Q: Which surface of the target does this binder cover? The target is a DUF1844 domain-containing protein from an unclassified Candidatus Omnitrophota bacterium, and the binder is a nanobody. Both are numbered sequentially along the chains given here.
Target sequence: MEASFSLFITGLMMEALLSLGELEHPVTHKKESNFQHAKLLIDTLEMLHKKTRNNLSKDEEEALNSVLYDLRMRFVSKVSEGDNK
Starting nanobody sequence: QVQLVESGGGLVQAGGSLRLSCAVSGRTSSIIAVGWFRQAPGKEREFVATIFWSVPIRLYADSVKGRFTISRDTAKNMVFLQMNSLKIEDTALYYCAVIVRYVYNYFDDPAYYDYWGQGTQVTVSS

This is the structural model for those sequences.
């Protein structure tokens, strides 16, 4: 597998999913949330979107936009679950 | 807890096309990515393509780029592999497989795929 922007973005996405409690941690085998860290990862992806402006292929732009949308939706959903208590 | 059933394999002449389907069932909410692998007799299982479930990220082996297209229909829980410009070297048993856990950068390694289908045979004749 060669390095690519899309592959790099999947790494950040996987870390964000862990921090949102969407995936079991590979060591503890538990779903644990750290919303402060999840927000930092989403903000990092937003920063990358700005830094790569006009320098992404169409597929790369779609990938990054789709990842940001998916993670933001999950973040809002997870925060809403906590606010109902 | 995810079940996979491949279909669409068959006999085709070189230069022809086939479309493989993978029906996914069970705990589909846990799916991270669905991939296609192939195995020719006497060879190791080889990565073909992977597509992420919630985002449209697609990864391809160099040997199939420009000829094969992976796609998915999440509403129908289906993954497809459109194979164009088929070569005799594409003859193999094709498997779909899923990742349902954390994986970092090894999406082309069969060891990181959690559930597998039974395979569908593709035979390309001269």
């Amino acid at each position: 597998m060669e390095a690519s922007f899309s592959l790099f973005i999947t790494g950040l996405m996987m870390e964000a999913l862990l921090s949102l409690g969407e995936l079991e941690h590979p060591v503890t085998h538990k779903k644990e949330s750290n919303f402060q860290h999840a927000k930092l990862l989403i903000d990092t992806l937003e920063m990358l979107h700005k830094k790569t402006r006009n320098n992404l292929s169409k597929d790369e732009e779609e990938a990054l936009n789709s990842v940001l949308y998916d993670l933001r939706m999950r973040f809002v959903s997870k925060v809403s679950e906590g606010d109902n208590k | 807890q995810v079940q996979l059933v491949e279909s669409g394999g068959g006999l085709v002449q070189a230069g022809g096309s086939l479309r493989l389907s993978c029906a996914v069932s069970g705990r589909t909410s846990s799916i991270i990515a669905v991939g296609w692998f192939r195995q020719a007799p006497g060879k190791e299982r080889e990565f073909v393509a992977t597509i992420f479930w919630s985002v449209p990220i697609r990864l391809y082996a160099d040997s199939v780029k420009g000829r094969f297209t992976i796609s998915r229909d999440t509403a129908k829980n289906m993954v497809f592999l459109q194979m164009n410009s088929l070569k005799i070297e594409d003859t193999a048993l094709y498997y779909c497989a899923v990742i349902v856990r954390y994986v970092y950068n090894y999406f082309d390694d069969p060891a990181y795929y959690d559930y597998w289908g039974q395979g569908t045979q593709v035979t390309v004749s001269s």

A: It covers a mostly greasy helical surface on the target, with Leu7, Met13, Met14, Leu18 and Val67 among its residues. Acidic Glu15, Glu62 and Asp70 lie among them, and the loop residues Met1, Leu23 and Pro26 extend the patch. In the starting model, the nanobody's CDR2 lies over Thr10, Met13, Ala63, Ser66 and Val67, while CDR3 reaches Met1, Leu7, Met14, Glu15 and Pro26. Structures and outcomes alike are computed, not measured: each design is judged by how a structure prediction model rates its interface against that of the current lead.

Q: Take V100T first. Val100 is in CDR3 and makes only a marginal contact with the target's Leu23. What does threonine do?

A: Predicted binding is essentially unchanged, so the starting design stays the current lead. Thr100 has no steady target contact. Since Val100 contributes so little contact, swapping it for a more polar side chain of similar size probably costs little.

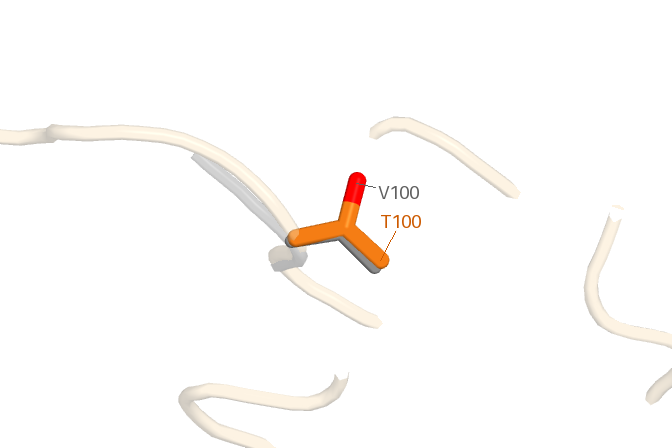
V100T in CDR3, old side chain gray and new one orange, with no target residue close enough to be drawn in blue. Only one of the repeated predictions is pictured each time, with dashes for its possible hydrogen bonds; a bond that most other predictions lack is treated as absent in the text.

Q: Next is F52I + Y102M. Phe52, in CDR2, packs against the target's Thr10 and Met13. Tyr102, in CDR3, packs against Met14, Glu15, Leu18 and Pro26 and hydrogen-bonds to Glu15. How does the pair fare?

A: It rates about level with the current lead, which stays in place. Ile52 covers Thr10 and Met14; Met102 covers Met14, Leu23 and Pro26 but loses the bond to Glu15. Elsewhere, the binder's Tyr104 gains a hydrogen bond to Glu15. Both new side chains are still hydrophobic, which may be why the surface tolerates them together.

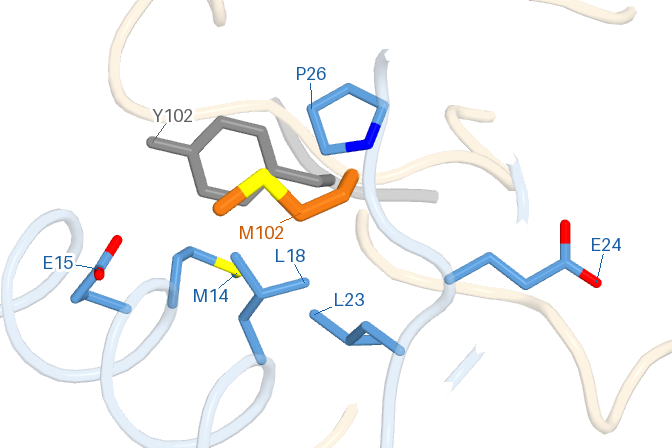
Y102M in CDR3, beside target residues Met14, Glu15, Leu18, Leu23, Glu24 and Pro26.

Q: What about Y102R alone? It puts a long, positively charged side chain where Tyr102 packs and hydrogen-bonds to Glu15.

A: This design is much less likely to bind, by the model, and is not kept. The model gives no reliable placement, so Arg102's contacts can't be read. Glu15 might seem to invite a positive charge, but the surroundings are largely hydrophobic, and burying a charge there is probably costly.

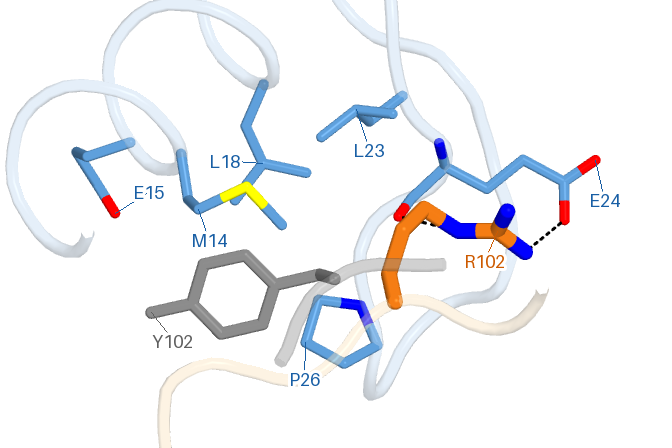
Y102R in CDR3, beside target residues Met14, Glu15, Leu18, Leu23, Glu24 and Pro26.

Q: Then V55L + I57T, both in CDR2. Val55 packs against the target's Met13, Ser66, Val67 and Asp70; Ile57 sits on Thr10 and Ala63.

A: Predicted binding is sharply reduced, and the current lead stands. Again there is no dependable pose from which to read new contacts. One replacement adds bulk and the other swaps a greasy side chain for a smaller, polar one; either could hurt, and the pair can't say which does.

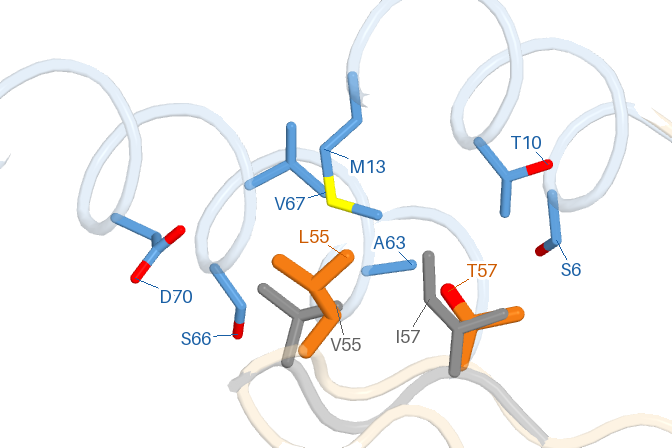
V55L and I57T in CDR2, laid onto the earlier design's pose, with target residues Ser6, Thr10, Met13, Ala63, Ser66, Val67 and Asp70.

Q: T28I + Y112E changes Thr28 in CDR1 and Tyr112 in CDR3. Neither has a steady contact with the target. Does the pair matter?

A: Yes: the design is more likely to bind, by the model, and becomes the current lead, carrying both replacements. Neither Ile28 nor Glu112 touches the target steadily. Nearby, Ile57 shifts onto Met13 and Val67, and the binder's Arg58 forms a salt bridge with Glu62. The contacts don't explain how two distant changes bring this about, nor which one matters.

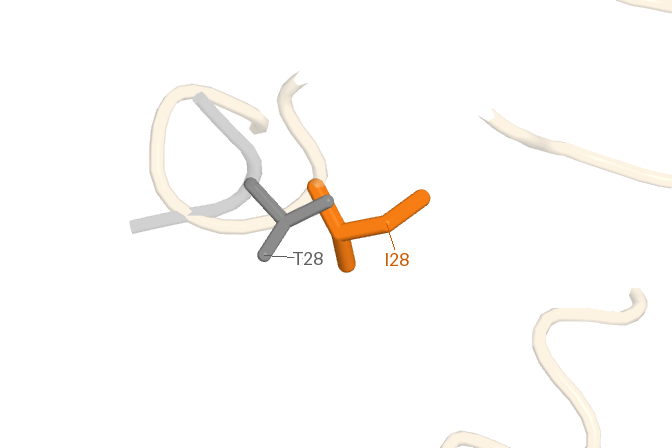
T28I in CDR1, with no target residue close enough to be drawn.

Q: Now R58K + L59K in CDR2. In the current lead, Arg58 has that salt bridge with Glu62, and Leu59 packs against the target's Met1, Ser6 and Leu7.

A: Predicted binding falls heavily, so the lead is unchanged. Neither lysine keeps a steady target contact, and the binder's Phe47 also lets go of Met1. A likely factor is the charge placed at position 59, where a greasy side chain had been packing, though the two replacements aren't separated.

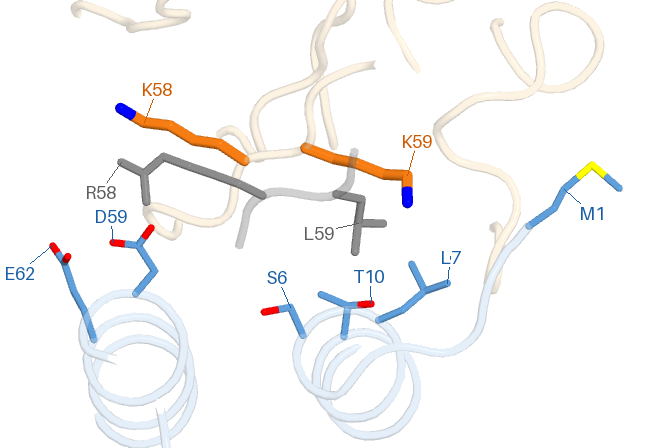
R58K and L59K in CDR2, beside target residues Met1, Ser6, Leu7, Thr10, Asp59 and Glu62.

Q: L59W + Y102F keeps both positions hydrophobic. Leu59 packs on Met1, Ser6 and Leu7; Tyr102 packs on Met14, Glu15, Leu18, Leu23 and Pro26 and hydrogen-bonds to Glu15.

A: By the model, this design is less likely to bind, and it is dropped. Trp59 touches Met1 and Thr10 but leaves Ser6 and Leu7. Phe102 keeps most of the packing yet loses the bond to Glu15, having no hydroxyl. That loss and the bulk of tryptophan are both plausible causes.

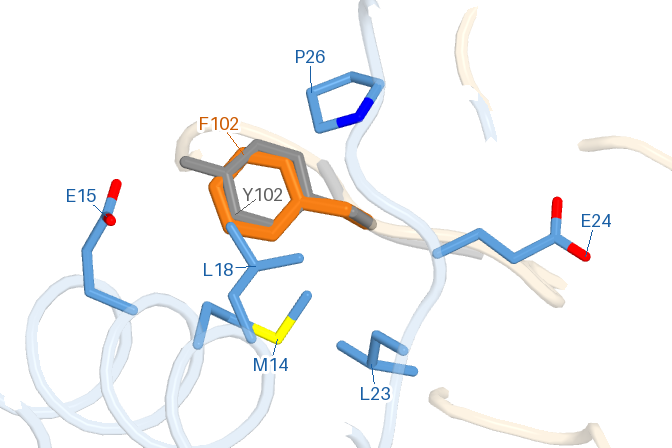
Y102F in CDR3, beside target residues Met14, Glu15, Leu18, Leu23, Glu24 and Pro26.

Q: And R58F + Y102G? It removes the charge that pairs with Glu62 and the whole aromatic side chain at 102.

A: Predicted binding is greatly reduced; the lead holds. Phe58 finds no steady target contact. Gly102 keeps only a backbone-to-backbone hydrogen bond with Glu24. With no side chain, glycine can't replace the tyrosine's packing, which probably contributes, but the change at 58 may as well.

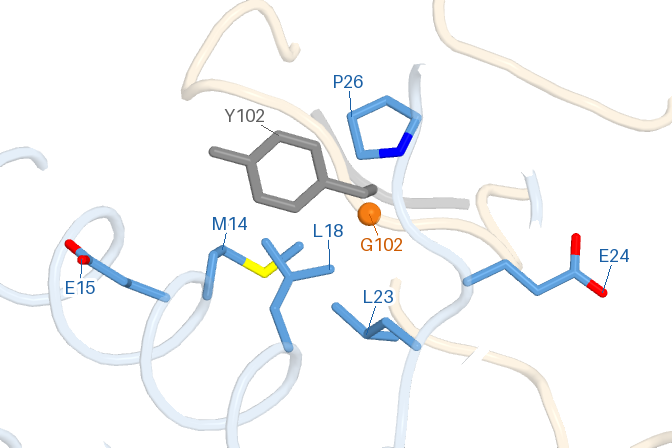
Y102G in CDR3, beside target residues Met14, Glu15, Leu18, Leu23, Glu24 and Pro26.

Q: D108E keeps the charge and lengthens the side chain. Asp108, in CDR3, packs on the target's Met1 and hydrogen-bonds to its backbone.

A: The replacement lowers predicted binding, so Asp108 stays. Glu108 retains both the packing and the bond, but contacts are lost elsewhere, including the salt bridge between Arg58 and Glu62. The extra length may disturb the fit, though the contacts at 108 itself don't show how.

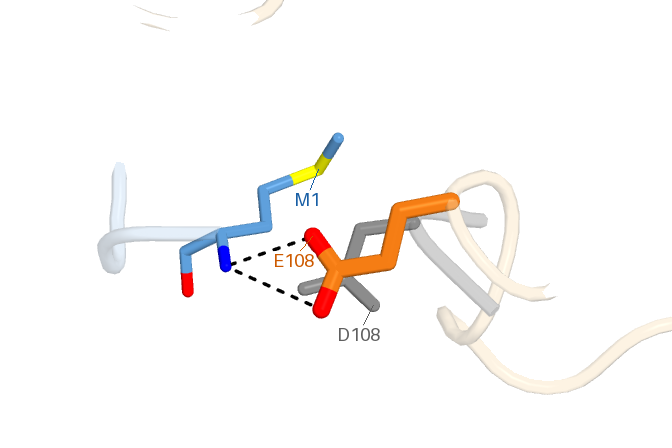
D108E in CDR3, beside target residue Met1.

Q: P56L is another single replacement. Pro56, in CDR2, packs against Glu62 and Ser66.

A: Predicted binding is improved, and P56L joins the current lead. Leu56 still packs on Glu62 and Ser66, and its backbone now hydrogen-bonds to Ser66. Proline has no backbone NH to offer, so leucine gives the backbone more freedom to bond. The salt bridge from Arg58 to Glu62 disappears in this model, so the gain evidently doesn't depend on it.

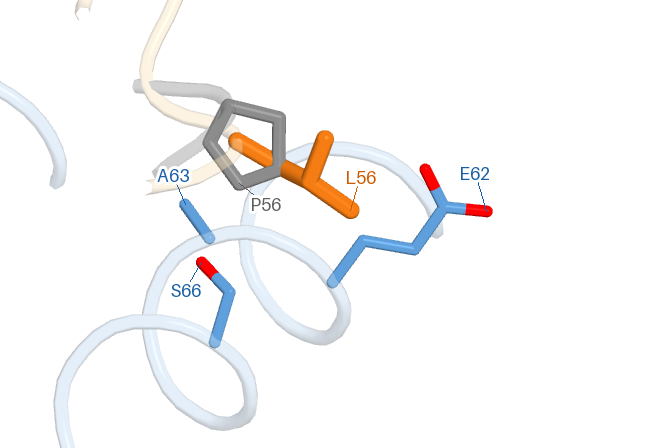
P56L in CDR2, beside target residues Glu62, Ala63 and Ser66.

Q: F107T trades an aromatic ring in CDR3 for a small polar side chain. Phe107 packs on the target's Leu7 and Thr10.

A: The design becomes less likely to bind, by the model, and Phe107 is retained. Thr107 only grazes Met1 and leaves Leu7 and Thr10 uncovered. It is probably too small to fill the ring's place.

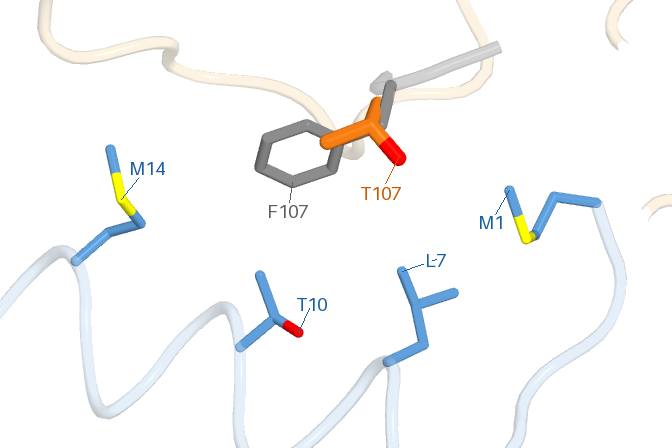
F107T in CDR3, beside target residues Met1, Leu7, Thr10 and Met14.

Q: V55F + R101H comes next. Val55 packs on Met13, Ser66, Val67 and Asp70; Arg101, in CDR3, has a slight contact with Met14.

A: A large drop in predicted binding rules this pair out. Phe55 reaches Leu17 and keeps Met13, Val67 and Asp70, but loses Ser66. His101 makes the same slight contact as before. Meanwhile, Leu56 comes off Glu62 and Ile57 off Met13. The larger ring at 55 may crowd its neighbors, though R101H can't be excluded.

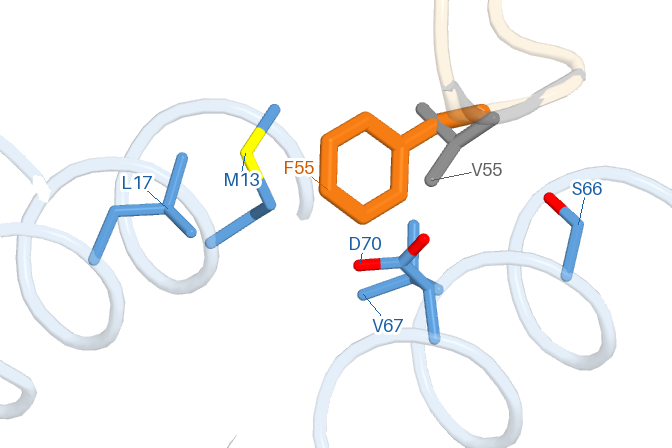
V55F in CDR2, beside target residues Met13, Leu17, Ser66, Val67 and Asp70.

Q: R101K + F107Y makes two conservative changes in CDR3: one positive charge for another at the edge of Met14, and one aromatic ring for another over Leu7 and Thr10.

A: By the model, it is more likely to bind, and both replacements enter the current lead. Listed contacts are the same at each position: Lys101 grazes Met14, and Tyr107 packs on Leu7 and Thr10. Tyrosine's hydroxyl may suit this partly polar spot, but the contacts don't account for the gain or assign it to either change.

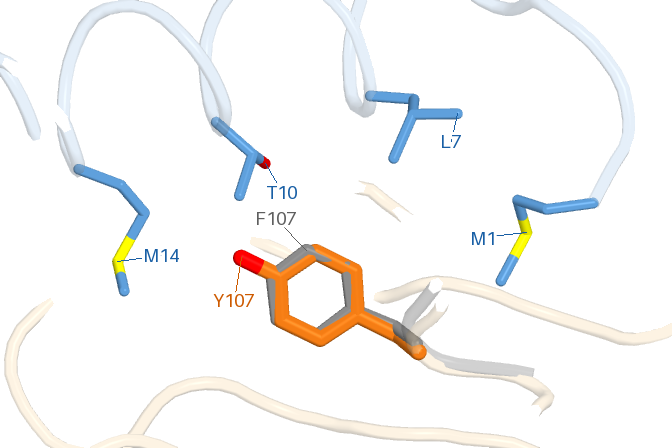
F107Y in CDR3, beside target residues Met1, Leu7, Thr10 and Met14.

Q: How does I57H + N105S do? Ile57 packs on Thr10, Met13 and Val67, while Asn105, in CDR3, packs on Leu7.

A: Predicted binding drops a long way, and the lead is kept. No trustworthy pose emerges, so the new contacts remain unknown. Histidine is more polar than isoleucine and probably suits the greasy surroundings of 57 less well, but N105S may share the blame.

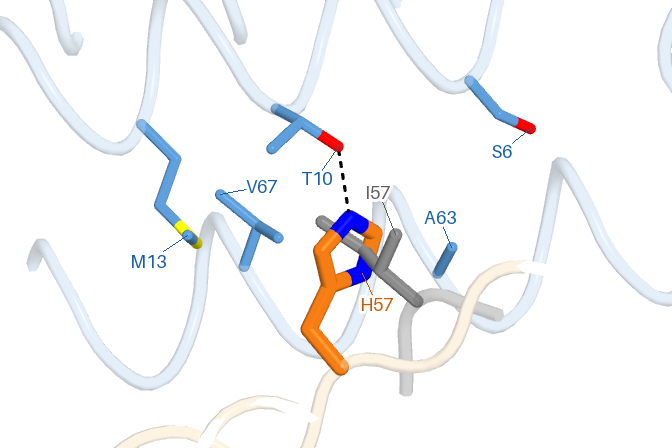
I57H in CDR2, beside target residues Ser6, Thr10, Met13, Ala63 and Val67.

Q: D108I returns to the position that hydrogen-bonds to Met1's backbone, this time with a greasy side chain.

A: It reduces predicted binding, and Asp108 stays again. Ile108 still packs on Met1 but can't make the side-chain hydrogen bond. Losing that bond is the likely reason, since the packing survives.

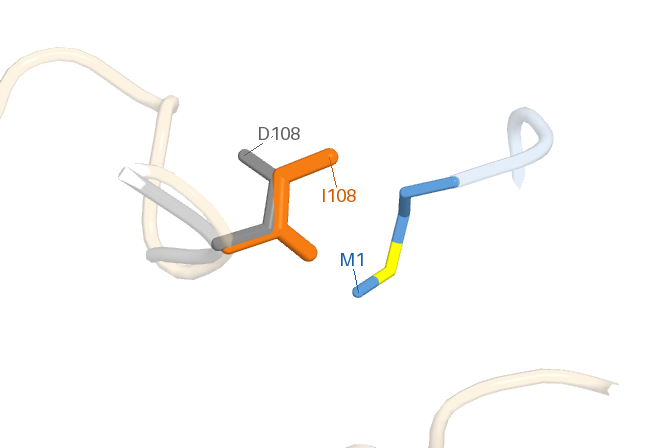
D108I in CDR3, beside target residue Met1.

Q: Finally, L56S + Y107Q. Leu56 packs on Glu62 and Ser66 with a backbone bond to Ser66; Tyr107 packs on Leu7 and Thr10.

A: This pair is far less likely to bind, by the model, and is rejected. Ser56 keeps the backbone bond and Glu62 but no longer packs on Ser66. Gln107 makes only faint contact with Met1, Leu7 and Thr10. Both swaps give up hydrophobic bulk, a probable cause, with the shares unknown.

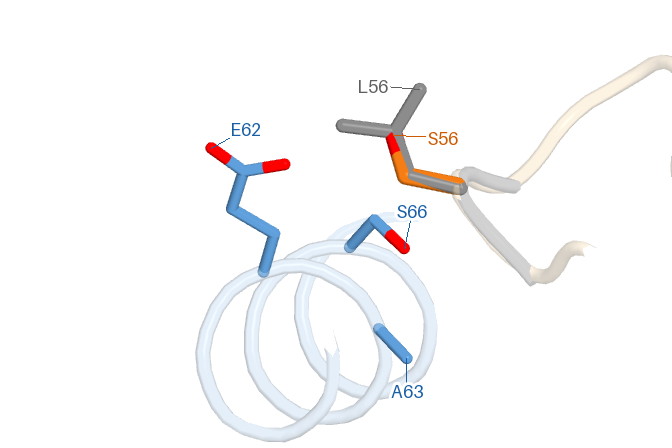
L56S in CDR2, beside target residues Glu62, Ala63 and Ser66.

Q: Which design finishes as the overall best?

A: It is the lead carrying T28I, Y112E, P56L, R101K and F107Y. It rates far better than the start, with a confidently predicted interface, though whether it really binds is unknown.
Final nanobody sequence: QVQLVESGGGLVQAGGSLRLSCAVSGRISSIIAVGWFRQAPGKEREFVATIFWSVLIRLYADSVKGRFTISRDTAKNMVFLQMNSLKIEDTALYYCAVIVKYVYNYYDDPAEYDYWGQGTQVTVSS

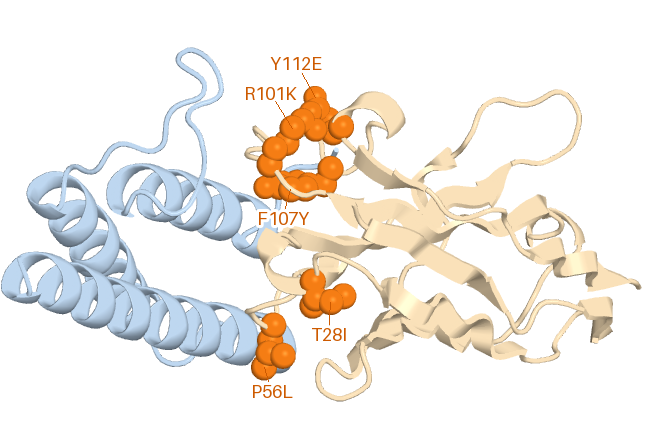
The whole final complex, target pale blue and binder pale orange, with the side chains that differ from the start shown as orange spheres.

Q: So what does this target want from a binder?

A: The predictions favor a greasy CDR2 and a CDR3 that combines aromatic packing with a few polar bonds. At 56, leucine is preferred to proline. Val55, Ile57 and Leu59 are best left alone: every replacement tried there rates worse, though always alongside another change. At 102, tyrosine both packs and bonds to Glu15; methionine is tolerated together with F52I, while arginine alone is strongly disfavored. Position 107 favors an aromatic ring, and threonine alone is too little. At 108, aspartate outscores both glutamate and isoleucine, so charge or greasiness alone isn't enough.

Avoid charge or lost bulk where the binder meets the hydrophobic patch. Arg58's salt bridge with Glu62 looks optional, since P56L improves the prediction without it, yet both pairs that replace Arg58 rate much worse. Position 100 seems forgiving. The benefit of T28I + Y112E remains unexplained, a reminder that residues away from the interface can also shift a prediction.